Minibinder design against a bacterial DUF4304 domain-containing protein

Target sequence, possibly one domain of the protein: MNIERKQMESELKEYCISFLRERGFKGSFPNLYKETKGFVCLINFQFFSSGGSFCINLSYAEPNRNNVYYKKETEAKKLKASQTRKRVRLGSENLEGDNWFSFGKTSYGEFRGNPTSPSELIEIINNLITNQAELWWVTKNEKTKS

Starting binder, 67 residues: MEELIERLRNELIRLDSSDGEEIRAFLRRLRENGIDANRFVYRNSQYLSEEKEEKIIRYIFAERRRQ

Modelled complex:
Amino acid sequence: MNIERKQMESELKEYCISFLRERGFKGSFPNLYKETKGFVCLINFQFFSSGGSFCINLSYAEPNRNNVYYKKETEAKKLKASQTRKRVRLGSENLEGDNWFSFGKTSYGEFRGNPTSPSELIEIINNLITNQAELWWVTKNEKTKS
Amino acid sequence: MEELIERLRNELIRLDSSDGEEIRAFLRRLRENGIDANRFVYRNSQYLSEEKEEKIIRYIFAERRRQ
Repeated sequence: MNIERKQMESELKEYCISFLRERGFKGSFPNLYKETKGFVCLINFQFFSSGGSFCINLSYAEPNRNNVYYKKETEAKKLKASQTRKRVRLGSENLEGDNWFSFGKTSYGEFRGNPTSPSELIEIINNLITNQAELWWVTKNEKTKS
Repeated sequence: MEELIERLRNELIRLDSSDGEEIRAFLRRLRENGIDANRFVYRNSQYLSEEKEEKIIRYIFAERRRQ
């Protein structure tokens, strides 16, 4: 793991993961979950192996349903958001497309937008968690109860 | 057109990502049909492992850079 990725992960763990834990999320970076009544929020950090960027996948699951992951029945809280049919990407317009957060100039960074400092990315991400992800999870939770 | 999309989706799912020539041939087929490769992979990424998705994306970016 290169130094730039290590630094970005450290910033995420210190400021973004703690932000999520304050909001009831559990689990270990890069996969976290939040159990609410009959509903599990899922979030996953997916780093580009060529470096310089990552995306944040959001999903959800119902704890009362059999969840299959690679032909194995899997608890809702153990699902990876990135590997679910319901997966969306944080920061995409209306949660309907691809979006990546760029922190470094690497082989393909020019296709991921201009790099932004880790501290600025944390501010952007925590705002999106509050104003996009949480609202999306509330909406999906309400639909699963109908 | 939905037949074509379904055929291409199945091709993506079965694609051997360890074979760079298979990836390039698949991307060429998307291009020949006027389909944006990055968007196609995103819309079907739930059928791919993270490793497979990323490897295909790297080939997409490599093609863009050469243009």

The site consists mostly of target loops, with Gln46 on a strand. The binder's third helix lies against target Thr84, Arg85, Arg87, Gly97 and Asp98. Its fourth helix runs from target Gln46 and Ser82, past Phe48 and Ser49, to Tyr108, Glu110, Phe111 and Arg112. Nothing here is measured: all structures and binding effects are computed predictions. Each design is made from the best design so far and compared with it.

The first replacement is Ile57→Leu, in the fourth helix, where the isoleucine rests on target Phe48. By the model, this design is about as likely to bind as the start, which is kept. The leucine leaves Phe48 and only grazes target Arg112, while binder Glu54 gains a hydrogen bond to target Ser50. Either branched hydrophobic side chain seems acceptable here.

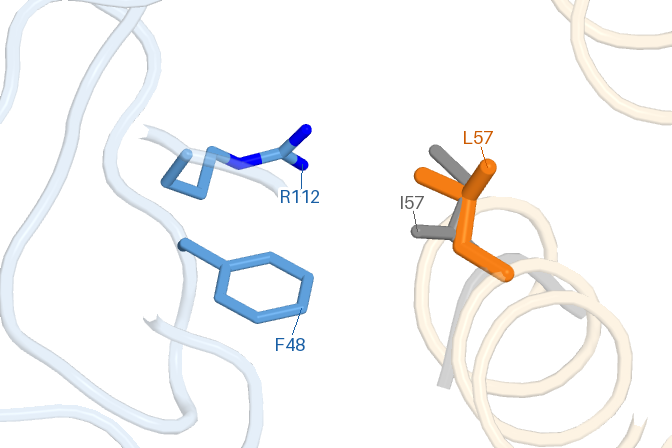
Ile57→Leu near target Phe48 and Arg112, with the old side chain gray, the new one orange and target residues blue. Each close-up shows one of several predicted models, with close polar atoms joined by dashes; the discussion ignores those that don't recur across predictions.

The next design combines Glu50→Pro, Glu54→Pro, Ile57→Arg and Phe61→Ser along the fourth helix. The glutamates hydrogen-bond to target Ser82 and Ser49 respectively, Ile57 touches target Phe48, and Phe61 lies against target Phe48, Tyr108, Phe111 and Arg112. A much weaker binder is expected, and no reliable pose emerges. Prolines tend to disrupt helices and cannot supply the glutamates' hydrogen bonds, though the other replacements may share the blame.

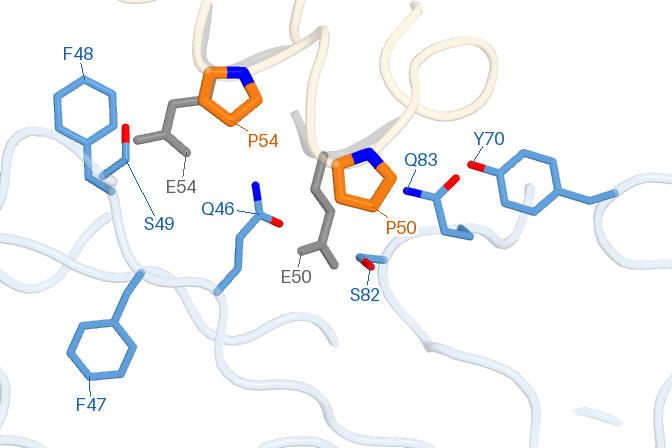
Glu50→Pro and Glu54→Pro laid onto the earlier pose, near target Gln46, Phe48, Ser49 and Ser82.

Leu48→Lys and Glu53→Asp follow. Binder Leu48, in the loop between the two helices, hydrogen-bonds through its backbone to target Gln83. Glu53, in the fourth helix, hydrogen-bonds to target Gln46 and forms a salt bridge with target Arg89. The model rates the pair less likely to bind and cannot place the binder with confidence. Aspartate may be too short to reach both partners, or lysine may be unwelcome beside a basic stretch of the target.

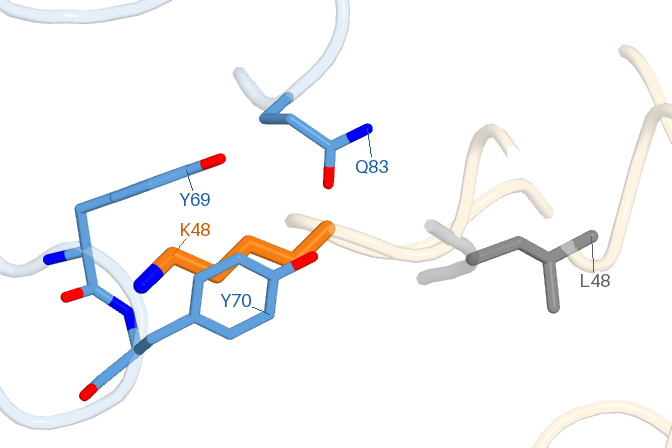
Leu48→Lys laid onto the earlier pose, beside target Tyr69, Tyr70 and Gln83.

Another design pairs Ser49→Tyr, at a loop residue that brushes target Gln83, with Glu53→Gln, at the partner of target Gln46 and Arg89. It is expected to be a far weaker binder, and its position on the target is uncertain. Glutamine keeps the length of glutamate but cannot form the salt bridge, and tyrosine adds bulk to a short loop. Either could be responsible.

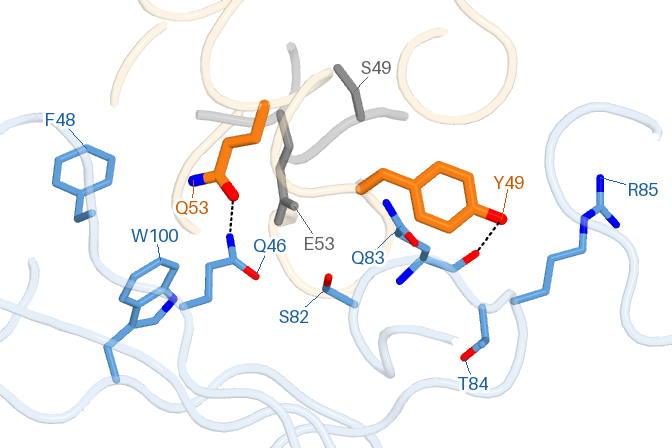
Glu53→Gln and Ser49→Tyr with target Gln46, Phe48, Gln83 and Trp100.

Gln46→Asn, Leu48→Asn, Glu50→Val and Phe61→Met come together. Binder Gln46, in the third helix, lies on target Thr84 and Arg85. Leu48 bonds to target Gln83, Glu50 meets target Gln46 and Ser82, and Phe61 sits in the target's aromatic patch. This design is far less likely to bind, by the model, and has no dependable pose. Valine removes an acidic hydrogen-bonding group and is a poor helix former, but its effect cannot be separated from the rest.

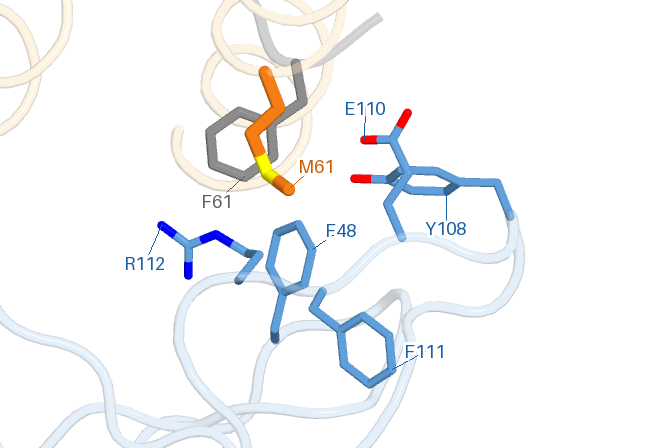
Phe61→Met among target Phe48, Tyr108, Phe111 and Arg112.

The next replacements, all in the fourth helix, are Glu50→Asp, Ile57→Leu, Phe61→Tyr and Arg64→Ala. The old residues touch, in order, target Gln46 and Ser82; Phe48; the patch from Phe48 to Arg112; and Phe111. The result is expected to be a stronger binder and becomes the best design so far.

Asp50 trades the bond to target Ser82 for a salt bridge with target Lys80. Tyr61 leaves target Phe48 but holds the rest of the patch and hydrogen-bonds to target Arg112. Ala64 still touches target Phe111, Leu57 makes only light contact, and binder Glu54 again reaches target Ser50. Since Leu57 alone makes little difference, the gain plausibly involves the new polar pairings or the removal of a positive charge near Arg112.

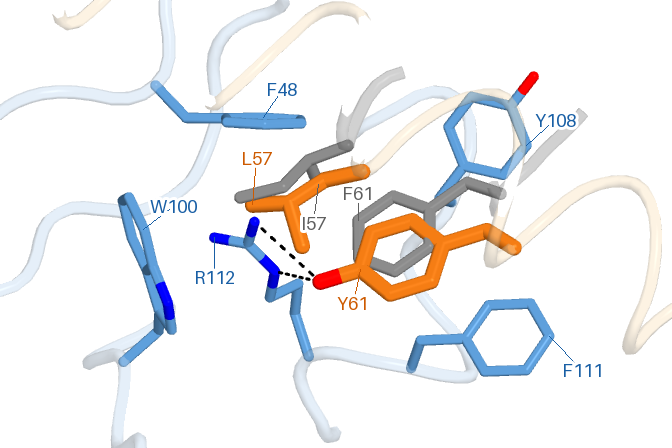
Phe61→Tyr and Ile57→Leu with target Phe48, Trp100, Tyr108, Phe111 and Arg112.

Tyr42→Phe and Gln46→Glu alter the third helix. Tyr42 lies across target Arg87, Arg89, Gly97 and Asp98, hydrogen-bonding to Arg87 and the Gly97 backbone, while binder Gln46 touches target Gln83, Thr84 and Arg85. Binding is less likely, by the model, and neither replacement is kept. Phe42 preserves the packing and its backbone bond to Arg87 but loses the side-chain hydrogen bonds, and Glu46 loses touch with Gln83. Farther away, binder Arg58 gains a bond to target Ser49 and Arg65 leaves target Tyr108. The missing hydroxyl may matter, but so may the glutamate.

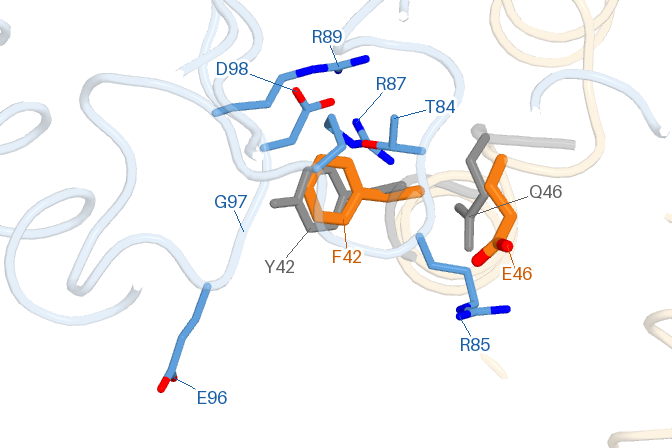
Tyr42→Phe and Gln46→Glu with target Thr84, Arg85, Arg87, Gly97 and Asp98.

Gln46→Thr is then combined with Glu54→Phe. Binder Gln46 sits on target residues 83 to 85, and Glu54 lies against target Phe48 while hydrogen-bonding to the backbones and side chains of target Ser49 and Ser50. The expectation is a much weaker binder, with no settled pose. A phenyl ring cannot accept those hydrogen bonds, which makes it a suspect, though this pair alone does not clear the threonine.

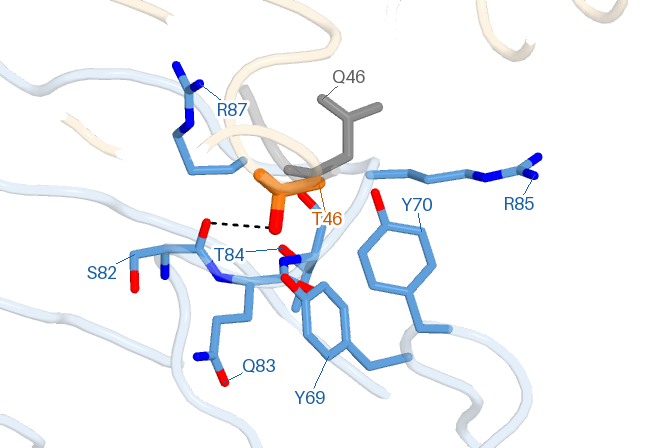
Gln46→Thr beside target Gln83, Thr84, Arg85 and Arg87.

Ser45→Thr, Gln46→Lys and Tyr47→Arg change consecutive residues of the third helix. Ser45 hydrogen-bonds to target Arg87, Gln46 touches the loop just before it, and Tyr47 has no lasting target contact. The model finds this design much less likely to bind and gives it no trustworthy placement. Added positive charge near target Arg85 and Arg87 is a reasonable, unproven explanation.

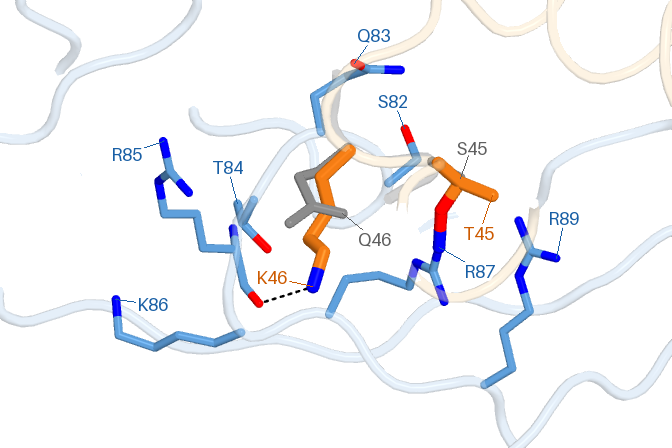
Gln46→Lys and Ser45→Thr near target Thr84, Arg85, Lys86 and Arg87.

Next, Gln46→Thr is made alone, replacing the side chain that lies on target Gln83, Thr84 and Arg85. This design is expected to be a far stronger binder, and it takes over as the best design so far. Thr46 nestles against target Thr84 and Arg87, although binder Tyr42 gives up its side-chain bond to Arg87. A compact, branched residue probably fits this loop better than a long, flexible one. The result also points to Glu54→Phe as the harmful half of the earlier pair.

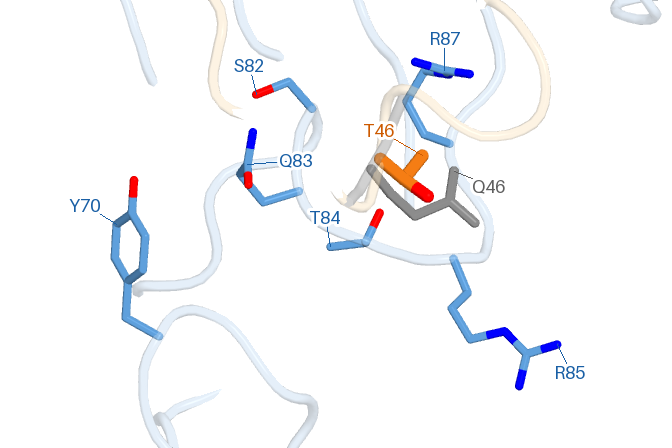
Gln46→Thr on its own, with target Gln83, Thr84, Arg85 and Arg87.

The following design carries Val41→Leu, Glu51→Lys and Tyr61→Glu. Val41, in the third helix, and Glu51, in the fourth, make no persistent contact, whereas Tyr61 touches target Tyr108 and Phe111 and bonds to target Arg112. By the model, it is far less likely to bind. Glu61 forms a salt bridge with Arg112 but leaves both aromatic rings, and the other new residues remain off the target. Binder Tyr42 loses its bond to target Gly97, and Glu54 loses part of its hold on target Ser49 and Ser50. These losses suggest a broader loosening that cannot be assigned to one replacement.

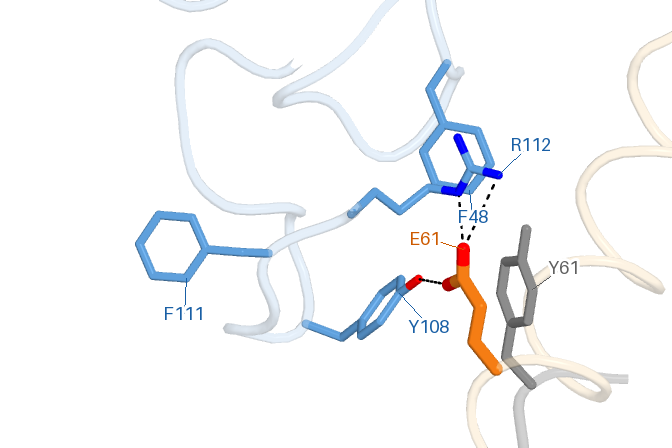
Tyr61→Glu with target Phe48, Tyr108, Phe111 and Arg112.

Val41→Leu and Tyr61→Glu are next joined by Tyr42→Phe and Asp50→Glu. Val41 is off the target, Tyr61 is in the aromatic patch, Tyr42 bonds to target Gly97, and Asp50 pairs with target Lys80. A far weaker binder is expected, and the pose is unresolved. The design removes the Tyr42 hydroxyl and the Tyr61 ring while lengthening the acid at position 50, so several small disturbances may add up.

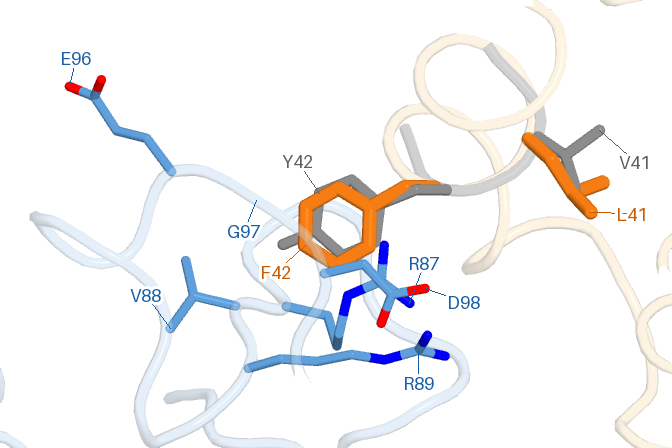
Tyr42→Phe and Val41→Leu laid onto the earlier pose, near target Arg87, Arg89, Gly97 and Asp98.

Asp19→Asn falls in a binder loop, Asn38→Gln in the third helix and Ile56→Val in the fourth. Of the old residues, only Asn38 reaches the target, just grazing Asp98. The design is more likely to bind, by the model, and is now the best design so far. None of the new side chains holds a steady target contact, so the contacts do not explain the gain.

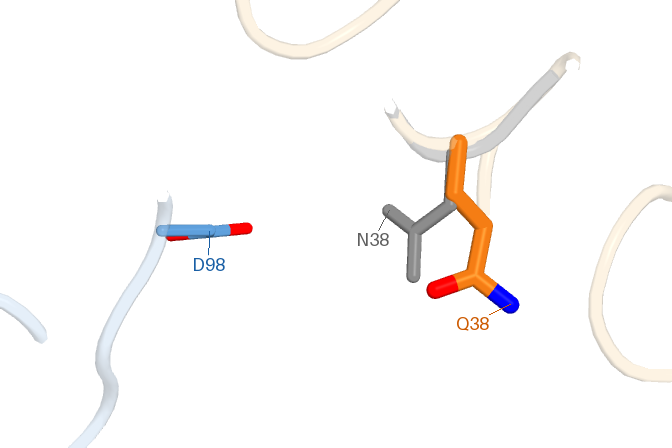
Asn38→Gln near target Asp98.

Thr46→Glu replaces the threonine that now touches target Gln83, Thr84 and Arg87. It is expected to make a much weaker binder, so threonine stays. Glu46 forms a salt bridge with target Arg85 and a hydrogen bond to its backbone, and binder Tyr42 regains its side-chain bond to target Arg87. Like glutamine, however, glutamate lies toward Arg85 and misses Arg87. A close fit seems to count for more here than added polar bonds, which must repay the cost of shedding water.

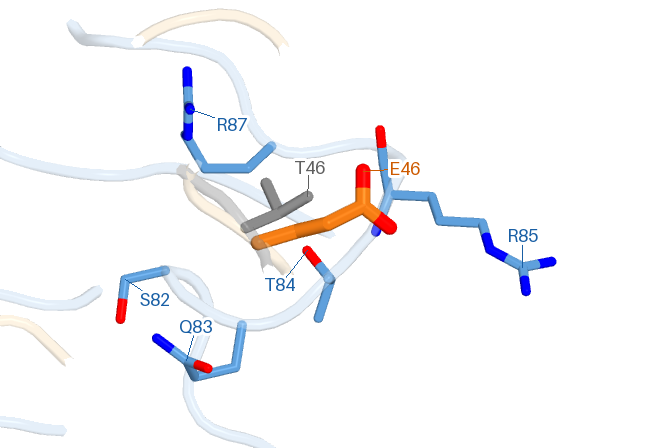
Thr46→Glu with target Gln83, Thr84, Arg85 and Arg87.

Tyr42→Arg, Arg58→Phe and Tyr61→Glu are tried together. Tyr42 spans target Arg87, Arg89, Gly97 and Asp98, Arg58 in the fourth helix leans on target Tyr108, and Tyr61 meets target Tyr108, Phe111 and Arg112. This combination is much less likely to bind, by the model, which finds no convincing pose. Arg42 would put a positive charge beside two target arginines, a plausible cause that is not tested separately.

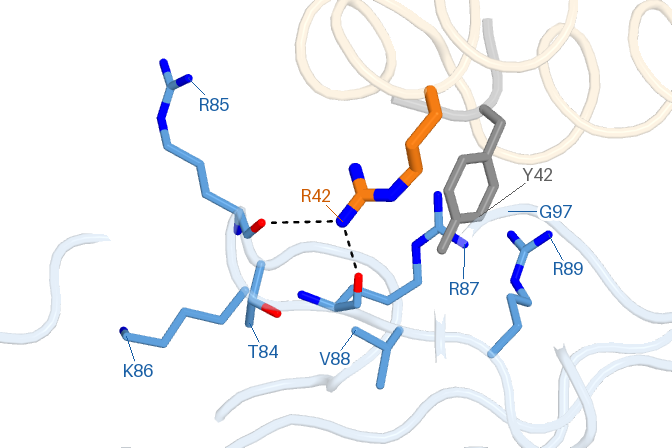
Tyr42→Arg near target Arg85, Arg87, Arg89 and Gly97.

Arg58→Ile is paired with Tyr61→Glu, replacing both residues that lie on target Tyr108, the tyrosine also meeting target Phe111 and Arg112. A stronger binder is expected, and this becomes the best design so far. Ile58 packs against target Phe48 and Tyr108, and Glu61 forms a salt bridge with Arg112. Binder Leu57 settles on target Trp100 and Arg65 against target Glu110, although Ala64 leaves target Phe111 and Glu53 comes close to the like-charged target Asp98.

Isoleucine may supply the hydrophobic cover that Tyr61 gives up, leaving position 61 free to pair with Arg112. Neither replacement is isolated, but Glu61 is evidently compatible with a gain despite its presence in earlier, poorer designs.

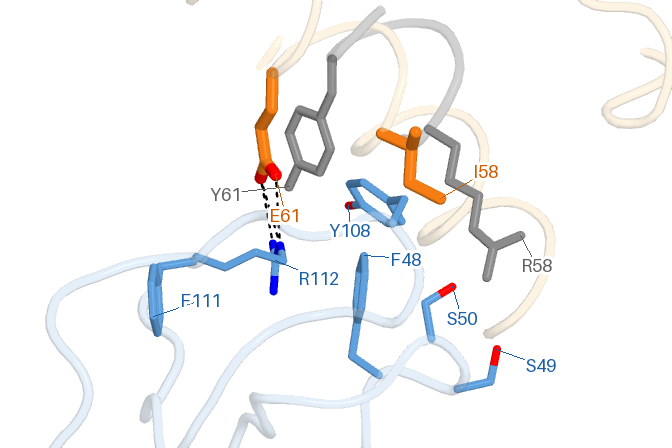
Tyr61→Glu and Arg58→Ile with target Phe48, Tyr108, Phe111 and Arg112.

Arg39→Tyr, Tyr42→Asp, Glu54→Asn and Arg65→Tyr span both helices. Arg39 skims target Glu96 and Gly97, Tyr42 lies on target Arg87 and its neighbors, Glu54 bonds to target Ser49 and Ser50, and Arg65 forms a salt bridge with target Glu110. The design is expected to be a far weaker binder and cannot be positioned reliably. Removing the ring, shortening and neutralizing the serines' partner, and breaking the salt bridge could each contribute.

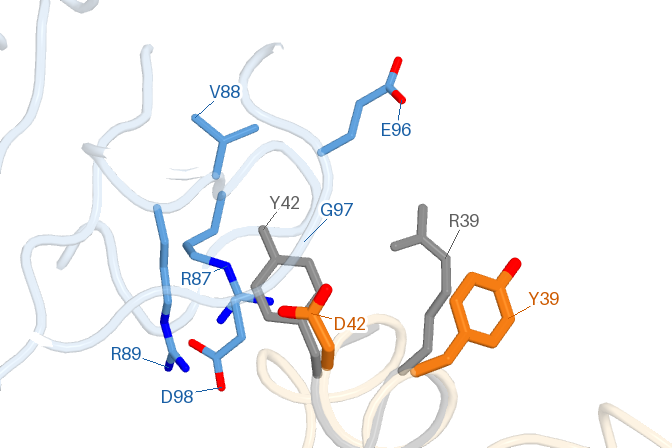
Tyr42→Asp and Arg39→Tyr laid onto the earlier pose, near target Arg87, Arg89, Glu96 and Gly97.

The best design overall is the one that adds Ile58 and Glu61. It also carries Asn19, Gln38, Thr46, Asp50, Val56, Leu57 and Ala64. Its interface is predicted with confidence, and it is expected to be a much stronger binder than the start.

Final binder: MEELIERLRNELIRLDSSNGEEIRAFLRRLRENGIDAQRFVYRNSTYLSDEKEEKVLIYIEAEARRQ

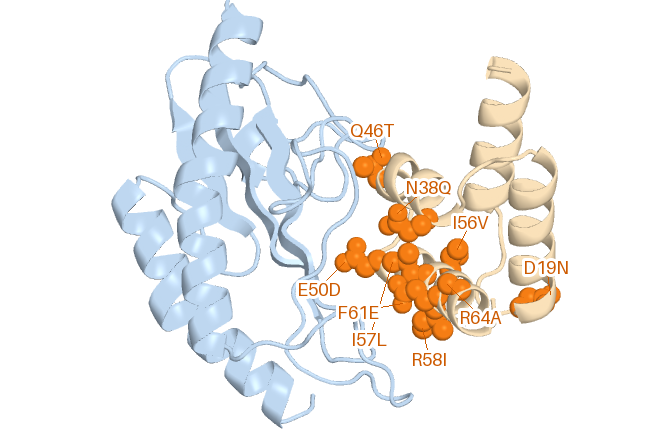
The final complex, with the target pale blue, the binder pale orange and side chains that differ from the start as orange spheres.

On the binder's third helix, the predictions favor tyrosine at position 42, covering target Arg87 and Arg89 and bonding to the Gly97 backbone, with Ser45 bonding to Arg87. The clearest preference is for a compact threonine at position 46, against target Thr84 and Arg87.

On the fourth helix, they favor acids at binder position 50 for target Lys80, at 53 for target Gln46 and Arg89, and at 54 for target Ser49 and Ser50. Branched hydrophobic residues at 57 and 58 cover target Trp100, Phe48 and Tyr108. Position 61 meets target Arg112 with tyrosine, or with glutamate when Ile58 is present, and Arg65 pairs with target Glu110.

The predictions argue most directly against glutamate at binder position 46 and phenylalanine at 54. On evidence from combined replacements only, they also disfavor replacing Tyr42 or Glu53, putting prolines in the fourth helix, and adding positive charge beside the target's arginine-rich loop.